The binder covers a patch of a Flavobacteriaceae lipopolysaccharide kinase where a helix ends and runs into a loop, together with parts of neighbouring helices and a strand. The binder is an antibody Fv, with VH and VL each numbered sequentially rather than by an antibody scheme. Every structure and every verdict on binding here comes from computation, not measurement.

Target sequence, possibly a single domain: MYKYLRKSKAKRSFEYANKLMACNILTPFPIAYVENTNVFGLKTSYYISKQVDYDFDFRELIHKPLFPNRKRILQQFTEFTFQLHENNINFLDHSPGNTLIVEKPDNRYDFYLIDLNRMRFETMDFNKRMHNFRRLWLSKTMIKIMSETYSKLYHKTSEETYALMLKHSRAFQKKINSKKLRRSGRKMRFKS

Starting design: VH: EVQLVESGGGLVQPGRSLRLSCAASGFPISIYPMNWVRQAPGKGLEWVSGISLGSTSTSYADSVQGRFTISRDNGKNSLYLQMNSLRAEDTALYFCAKNMGQSSINPAFDVWGQGTMVTVSS VL: QSELTQPRSVSGSPGQSVTISCTGSSSNMGPYNLVHWYQQHPGKAPKLLISGNSYRPSGVPDRFSGSKSGNTASLTISGLQAEDEADYYCQSTDLSTGEVVFGTGTDVTVL

Co-folded model of the target and the binder:
């Protein structure tokens, strides 16, 4: 039987939320976590946080190339992600559905992280920093904007930043698309 | 290397003005809220003012409200404190300080300058 | 107007533990407040020691720990060393006014 040496998802989410707030990074305020065990040894857990009234999430920027202020939002999201890296935060589920966005006056945007149970707190070298963008389903246009922004913040050229961000993004997308093709091949008849 | 360097302090008479500057290097001030904190000789730390990421997001301690104005120039990567109508009780070492992240709710200050001394005396 | 109250001084011998308290009100030390701690050596700028009640930033020795219960936060220095002789300040934010509030400061002496 596998030993249960890891903390529950809810306990991790609560602890990571508190660490984010300790770094002045927004996440819905952590209230509590609850852990339950039933008679069959199954363990359920719940993470409880305050609700945030948000305007949209990052998926809108992927799906809508003409989204209002899209370039500015991408630039500010990149600055936010740089701040995570500067605080030694490697959010392993840094993905489109896990960033809630709140519009502020003067074309400013607040970014709230959710679904926090997969994080590492470690020094972030250039490779890890660029790898952290991989799950965002970025187009070449988005990578151009974001790599240019990141390169102004970090001591690398925009060319180096673009290349490595693209490499990690495409490797992830290829991996996920290969999984989708295998699933589709099992369900769909082959045309020939 | 991340660094903050304050300047512009000096000896001034009550009622006069000074403008403090804080030059940042190793990080852009445009993406972090920034603050001024002062320490009177032999006394504790006192927060003076903060500026967040939006143009309308400034705040001040009651003791300086209406007399001091915080501003920043992102192009020069510099923070400023305009201090008008100076009083003897404004005598202090003035530090600039950087928020750890984007939020001004419960801010923590992870990078500090060494301070610039302001003395207000007749 | 409100301040965070700390003891004026604490002392201990090398290797001992000392604890510094920081007490406030419901508006600056309640359930939604976060408390941060700074170390300041003479003639030097403050250094962030603990953030978010208990988080140690990179480079801070693990002998420094923080906690918060009710309207009181605590900084504990375990295994006291000579270089720990300094002033220590807690800091929070009054959530009703938005003003940042520092504690009165504690002078730690290593005997």
């Amino acid at each position: 039987m596998y030993k249960y040496l890891r903390k529950s998802k809810a306990k991790r989410s609560f602890e990571y939320a508190n660490k984010l707030m300790a770094c002045n990074i927004l996440t819905p305020f952590p209230i509590a976590y609850v852990e339950n065990t039933n008679v069959f040894g199954l363990k359920t857990s719940y993470y409880i946080s305050k609700q945030v009234d948000y305007d949209f999430d990052f998926r809108e920027l992927i799906h809508k190339p003409l989204f209002p202020n899209r370039k500015r939002i991408l630039q500010q999201f990149t600055e936010f992600t740089f701040q995570l890296h500067e605080n030694n935060i490697n959010f392993l589920d840094h993905s489109p559905g896990n960033t809630l966005i709140v519009e502020k006056p003067d074309n400013r945007y607040d970014f709230y992280l959710i679904d926090l149970n997969r994080m590492r707190f470690e020094t972030m070298d250039f490779n890890k920093r660029m790898h952290n963008f991989r799950r965002l389903w970025l187009s070449k246009t988005m990578i151009k904007i974001m790599s240019e922004t990141y390169s102004k913040l970090y001591h690398k050229t925009s060319e180096e930043t673009y290349a490595l961000m693209l490499k990690h993004s495409r490797a992830f997308q290829k991996k996920i698309n290969s999984k989708k093709l295998r699933r589709s091949g099992r369900k769909m008849r082959f045309k020939s | 290397e991340v660094q903050l360097v304050e300047s512009g302090g000096g000896l001034v008479q009550p009622g006069r003005s000074l403008r403090l500057s804080c030059a940042a290097s190793g990080f852009p001030i445009s993406i972090y809220p920034m603050n001024w904190v002062r320490q009177a000789p032999g006394k504790g730390l006192e927060w003076v003012s903060g500026i967040s990421l939006g143009s309308t997001s400034t705040s001040y301690a009651d003791s300086v409200q209406g007399r001091f104005t915080i501003s920043r120039d992102n192009g020069k990567n510099s923070l400023y404190l305009q201090m008008n109508s100076l009083r003897a009780e404004d005598t202090a070492l003035y530090f600039c300080a950087k928020n750890m992240g984007q939020s001004s709710i419960n801010p923590a200050f992870d990078v500090w300058g060494q301070g610039t001394m302001v003395t207000v005396s007749s | 107007q409100s301040e965070l109250t700390q003891p004026r001084s604490v002392s201990g011998s090398p290797g001992q533990s000392v604890t510094i308290s920081c007490t406030g009100s419901s508006s600056n030390m309640g359930p939604y407040n976060l408390v941060h701690w700074y170390q300041q050596h003479p003639g030097k700028a403050p250094k962030l020691l603990i953030s978010g009640n208990s988080y140690r930033p990179s480079g801070v020795p693990d002998r420094f720990s923080g906690s918060k219960s009710g309207n009181t936060a605590s900084l504990t220095i375990s295994g006291l060393q000579a270089e720990d002789e300094a002033d220590y300040y807690c800091q929070s934010t009054d959530l009703s006014t938005g003003e940042v509030v520092f504690g009165t400061g504690t002078d730690v002496t290593v005997l």

At the start, the VH CDR-H3 loop makes backbone hydrogen bonds with target Cys23, Asn24, Gln83 and Asn87. CDR-H1 lies against target Gln83 and Leu153, while VL covers target Met21, Ala22 and Phe29.

Round 1. With VH Pro28 to Thr, the binder likely ranks above the starting design. This CDR-H1 position rests against target Leu153 with either side chain, so the contacts do not explain the gain. Threonine may let the loop settle more comfortably than proline's ring allows. The variant becomes the working design.

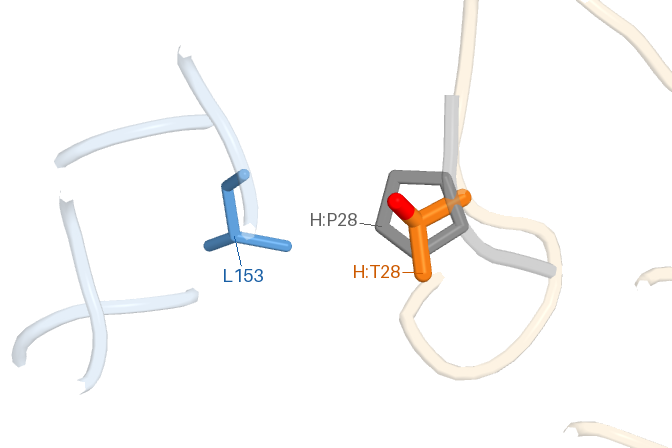
VH Pro28 to Thr beside target Leu153, with the old side chain in gray, the new one in orange and the target in blue. The close-ups each come from a single predicted structure, whose polar contacts are dashed; the text follows the consensus of the predictions, so the two can differ.

Round 2. The VL Gly52 to Ser variant, set against the working design, is predicted to be a far weaker binder. This CDR-L2 glycine only grazes target Ala22, and the serine variant cannot be placed reliably on the target. There may be too little room for a side chain, or the loop may need a backbone shape that favors glycine. Glycine stays.

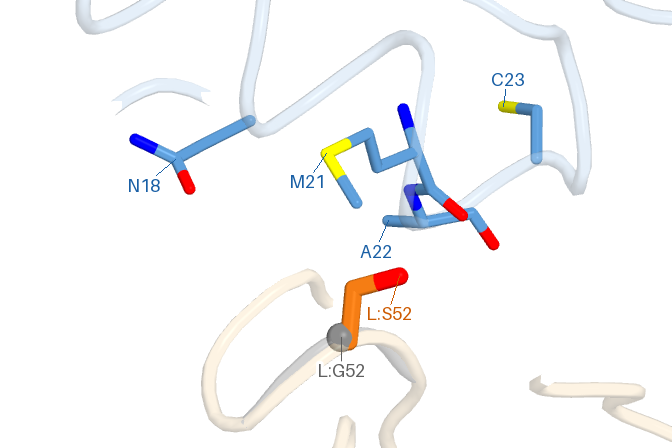
VL Gly52 to Ser, laid onto the earlier design's pose, near target Asn18, Met21, Ala22 and Cys23.

Round 3. Carrying VH Tyr32 to Leu and VL Pro57 to Arg, the modelled complex appears more stable than that of the working design. In CDR-H1, leucine leans on target Gln83 as tyrosine does. In CDR-L2, arginine just reaches target Ala22 and Cys23, where proline makes no lasting contact. VH Ile31 and Gln102 lose their backbone hydrogen bonds to target Gln83, apparently a bearable cost. Neither substitution can be credited alone, and both are carried forward.

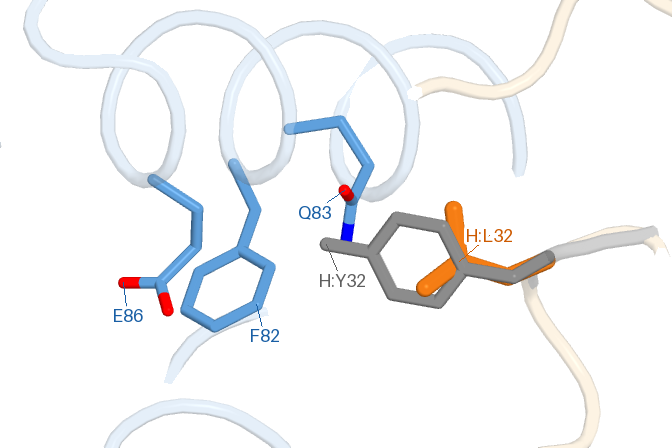
VH Tyr32 to Leu beside target Phe82, Gln83 and Glu86.

Round 4. The binder is modified through VL Arg57 to Phe, and its predicted affinity holds steady. Arginine's light touch on target Ala22 and Cys23 disappears, and phenylalanine finds no regular partner. That touch therefore seems to contribute little at this stage. The working design keeps arginine.

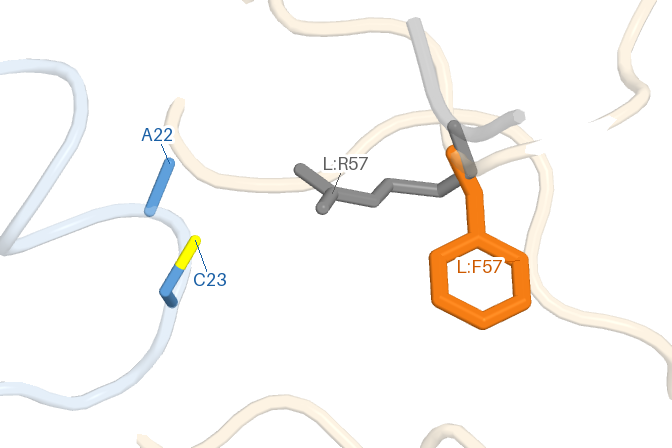
VL Arg57 to Phe near target Ala22 and Cys23.

Round 5. Modelling suggests that VL Gly52 to Val greatly hinders recognition of the target. Valine presses against target Met21 and Ala22, where glycine only brushes the latter. VH Met100 gains contact with target Ala22 and VL Leu34 with target Phe29, but VL Ser51 no longer nestles against target Ala22. With both a polar and a nonpolar replacement faring badly, the position probably needs glycine's small size or backbone freedom. The substitution is dropped.

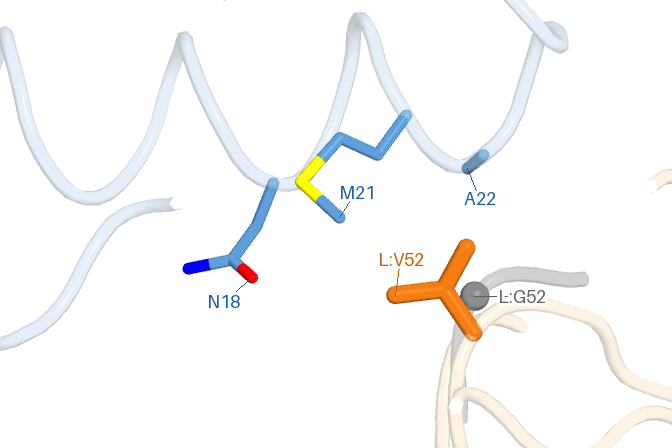
VL Gly52 to Val beside target Asn18, Met21 and Ala22.

Round 6. VH Leu32 to Tyr together with VH Met100 to Leu is expected to lower affinity. The restored tyrosine still lies against target Gln83. In CDR-H3, leucine keeps methionine's contact with target Cys23 and adds Asn24, but loses the backbone hydrogen bond to target Asn87. VH Gly101 also loses its backbone bond with target Cys23, and VH Ile31 and VL Ser51 give up some packing, although VH Asn106 gains a bond to target Asn24. A disturbed CDR-H3 backbone is a plausible cause, but the two effects cannot be separated. Neither substitution is kept.

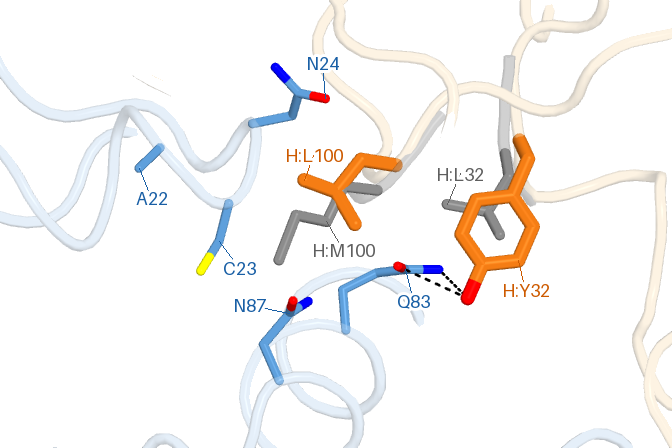
VH Met100 to Leu and VH Leu32 to Tyr with target Ala22, Cys23, Asn24, Gln83 and Asn87.

Round 7. With VH Asn99 to Leu and VL Pro31 to Met, the binder is predicted to rank far below the working design. The original residues, in CDR-H3 and CDR-L1, only skim target Asn24 and Phe29 respectively. The variant has no dependable modelled position, so its contacts cannot be read. Either original residue might support the shape of its loop, and both stay.

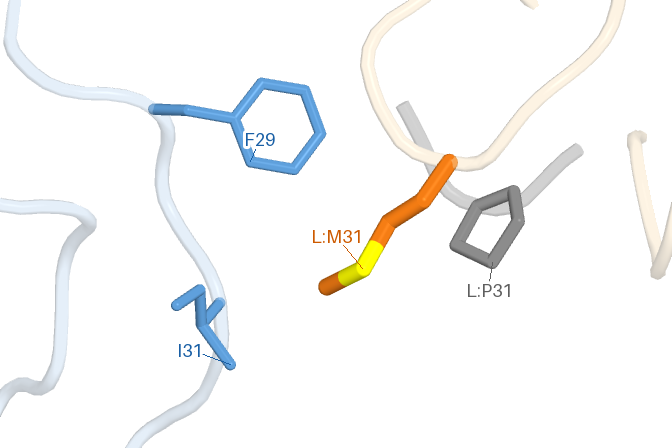
VL Pro31 to Met near target Phe29 and Ile31.

Round 8. The VL Tyr55 to Val variant is computed to bind about as well as the working design. This CDR-L2 tyrosine spans target Asn18, Lys19 and Ala22, whereas valine reaches only Ala22. Meanwhile, VH Met100 and Asn106 gain backbone hydrogen bonds to target Asn24. These may offset the lost packing, or the ring's extra reach may matter little. Tyrosine is retained.

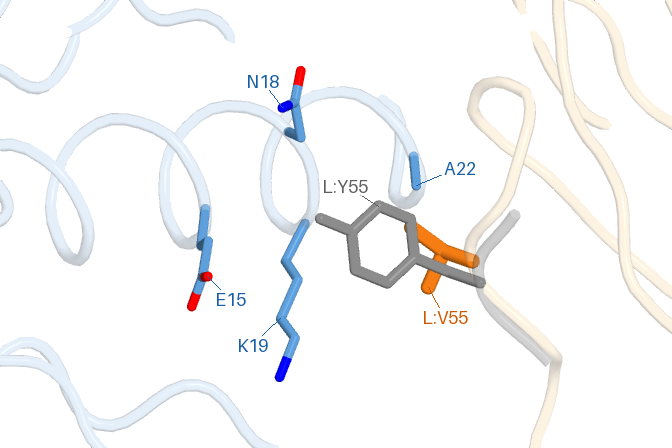
VL Tyr55 to Val beside target Glu15, Asn18, Lys19 and Ala22.

Round 9. Carrying VH Leu32 to Ser, the modelled complex appears much less stable than that of the working design. Serine trades leucine's packing against target Gln83 for a hydrogen bond. The binder shifts, and VH Met100 loses its backbone bond to target Asn87 while VH Asn106 gains one to target Asn24. Since tyrosine and leucine both serve here, bulk probably seats the binder in a way that a small polar group cannot. Leucine stays.

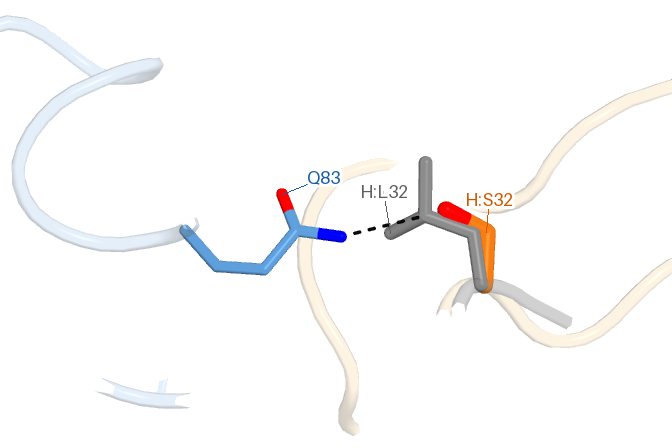
VH Leu32 to Ser beside target Gln83.

Round 10. The binder is modified through VH Gln102 to Leu and VH Ala108 to Lys, and its predicted affinity falls sharply. Both original CDR-H3 residues bond to target Asn24 through their backbones, and the glutamine also lies against target Phe80 and Gln83. No trustworthy arrangement emerges for the variant. Losing the amide or inserting a long, charged side chain could upset the loop, but the cause is unresolved. Both substitutions are discarded.

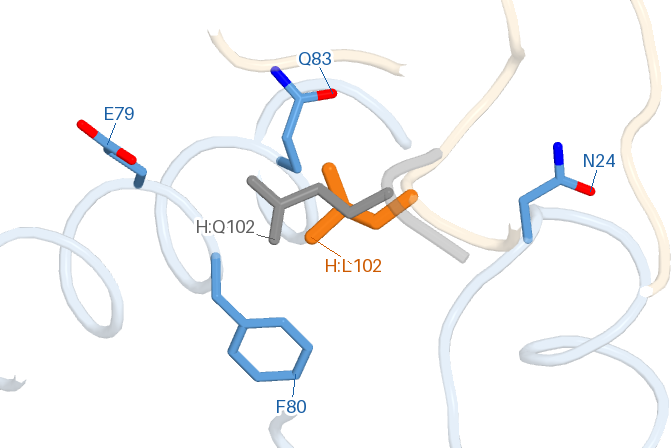
VH Gln102 to Leu, laid onto the earlier design's pose, with target Asn24, Glu79, Phe80 and Gln83.

Round 11. Modelling suggests that VL Asn33 to His does not appreciably affect recognition. Neither residue at this CDR-L1 position keeps up a contact with the target, which fits the neutral result. The working design is unchanged.

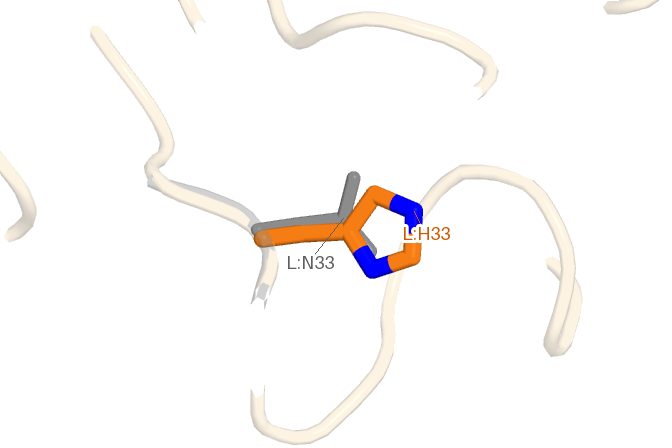
VL Asn33 to His, with no target residue close enough to be drawn.

Round 12. VH Leu53 to Asp with VH Met100 to Ile is expected to lower affinity. In CDR-H2, aspartate replaces leucine's packing against target Arg108 with a salt bridge. Isoleucine keeps the contact with target Cys23 and adds Asn24, and its backbone bonds to target Asn24 instead of Asn87. As in round 6, VH Gly101 loses its bond with target Cys23 and VH Ile31 its packing against target Gln83. The repetition casts suspicion on VH position 100, although an exposed salt bridge may also be poor compensation for nonpolar contact. Neither substitution is kept.

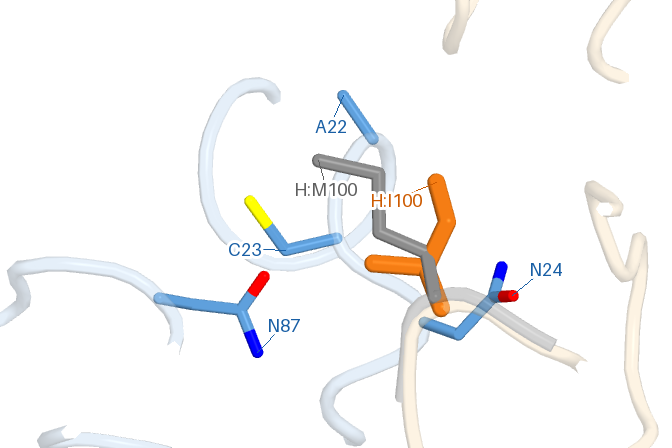
VH Met100 to Ile beside target Ala22, Cys23, Asn24 and Asn87.

Round 13. With VH Met100 to Phe, the binder is predicted to rank far below the working design. Methionine sits against target Cys23 with its backbone bonded to Asn87, whereas the phenylalanine variant cannot be positioned with any certainty. A broad, rigid ring may not fit where a flexible chain does. Methionine remains in the working design.

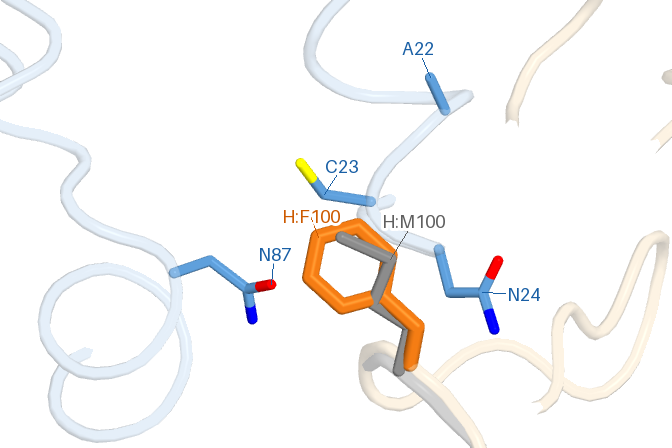
VH Met100 to Phe, laid onto the earlier design's pose, with target Ala22, Cys23, Asn24 and Asn87.

Round 14. The VL Leu34 to Trp variant, set against the working design, is predicted to be a weaker binder. Tryptophan preserves this CDR-L1 position's contact with target Met21 and adds Phe29, so the contacts alone do not account for the decline. Accommodating the large indole may introduce strain. Leucine stays.

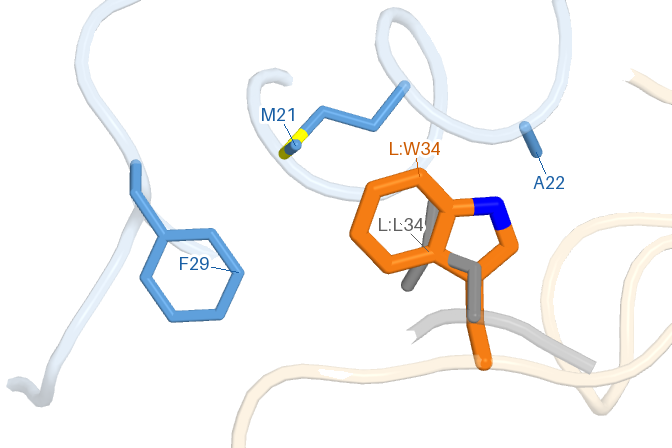
VL Leu34 to Trp beside target Met21, Ala22 and Phe29.

Round 15. Carrying VH Met100 to Pro, the modelled complex appears more stable than that of the working design. Like leucine and isoleucine, proline touches target Asn24 as well as Cys23. Here, however, the backbone bond to target Asn87 survives, as does the one between VH Gly101 and target Cys23. VH Asn106 gains a bond to target Asn24 and VL Arg57 one to the backbone of target Ala22, while VL Tyr55 leaves target Asn18. Proline's compact ring may hold CDR-H3 in a shape that suits these bonds. The substitution is kept.

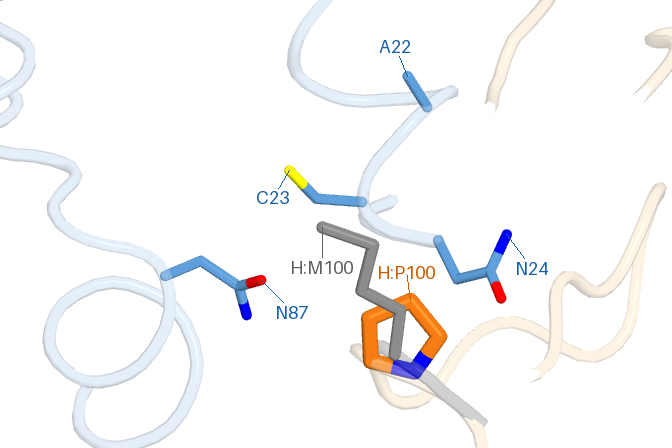
VH Met100 to Pro beside target Ala22, Cys23, Asn24 and Asn87.

The best design overall combines VH Pro28 to Thr, VH Tyr32 to Leu, VH Met100 to Pro and VL Pro57 to Arg. It is predicted to bind far better than the starting design, and its interface is modelled with confidence.

Final design: VH: EVQLVESGGGLVQPGRSLRLSCAASGFTISILPMNWVRQAPGKGLEWVSGISLGSTSTSYADSVQGRFTISRDNGKNSLYLQMNSLRAEDTALYFCAKNPGQSSINPAFDVWGQGTMVTVSS VL: QSELTQPRSVSGSPGQSVTISCTGSSSNMGPYNLVHWYQQHPGKAPKLLISGNSYRRSGVPDRFSGSKSGNTASLTISGLQAEDEADYYCQSTDLSTGEVVFGTGTDVTVL

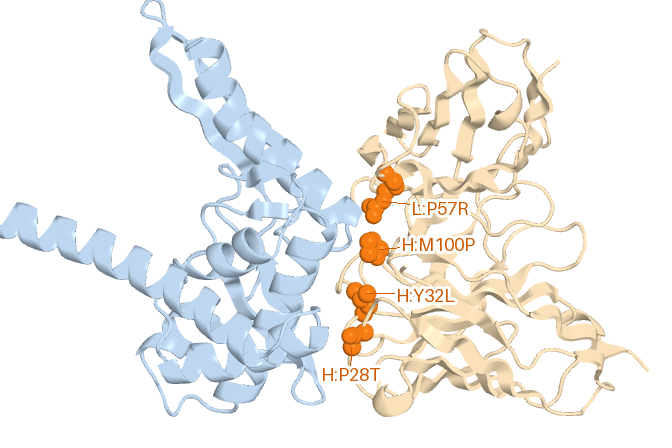
The whole final complex, with the target in pale blue, the binder in pale orange and the side chains that differ from the start as orange spheres.

The predictions favor a binder whose CDR-H3 backbone, at VH positions 100 to 103, 106 and 108, hydrogen bonds with target Cys23, Asn24 and Asn87. Proline is the best residue tried at VH 100. Around this core, they favor threonine over proline at VH 28, a substantial side chain such as leucine at VH 32 against target Gln83, leucine over tryptophan at VL 34, and glycine at VL 52. VH Ile31 adds broad nonpolar contact, though it is never varied. VL 33, 55 and 57 each tolerate a quite different residue.

The predictions argue against an aromatic ring at VH 100, a small polar residue at VH 32 and a side chain at VL 52. Changes at VH 53, 99, 102 and 108 and VL 31 call for caution, though they fare poorly only as members of pairs. On this surface, added contacts appear to be worth less than a fit that preserves the CDR-H3 backbone bonds.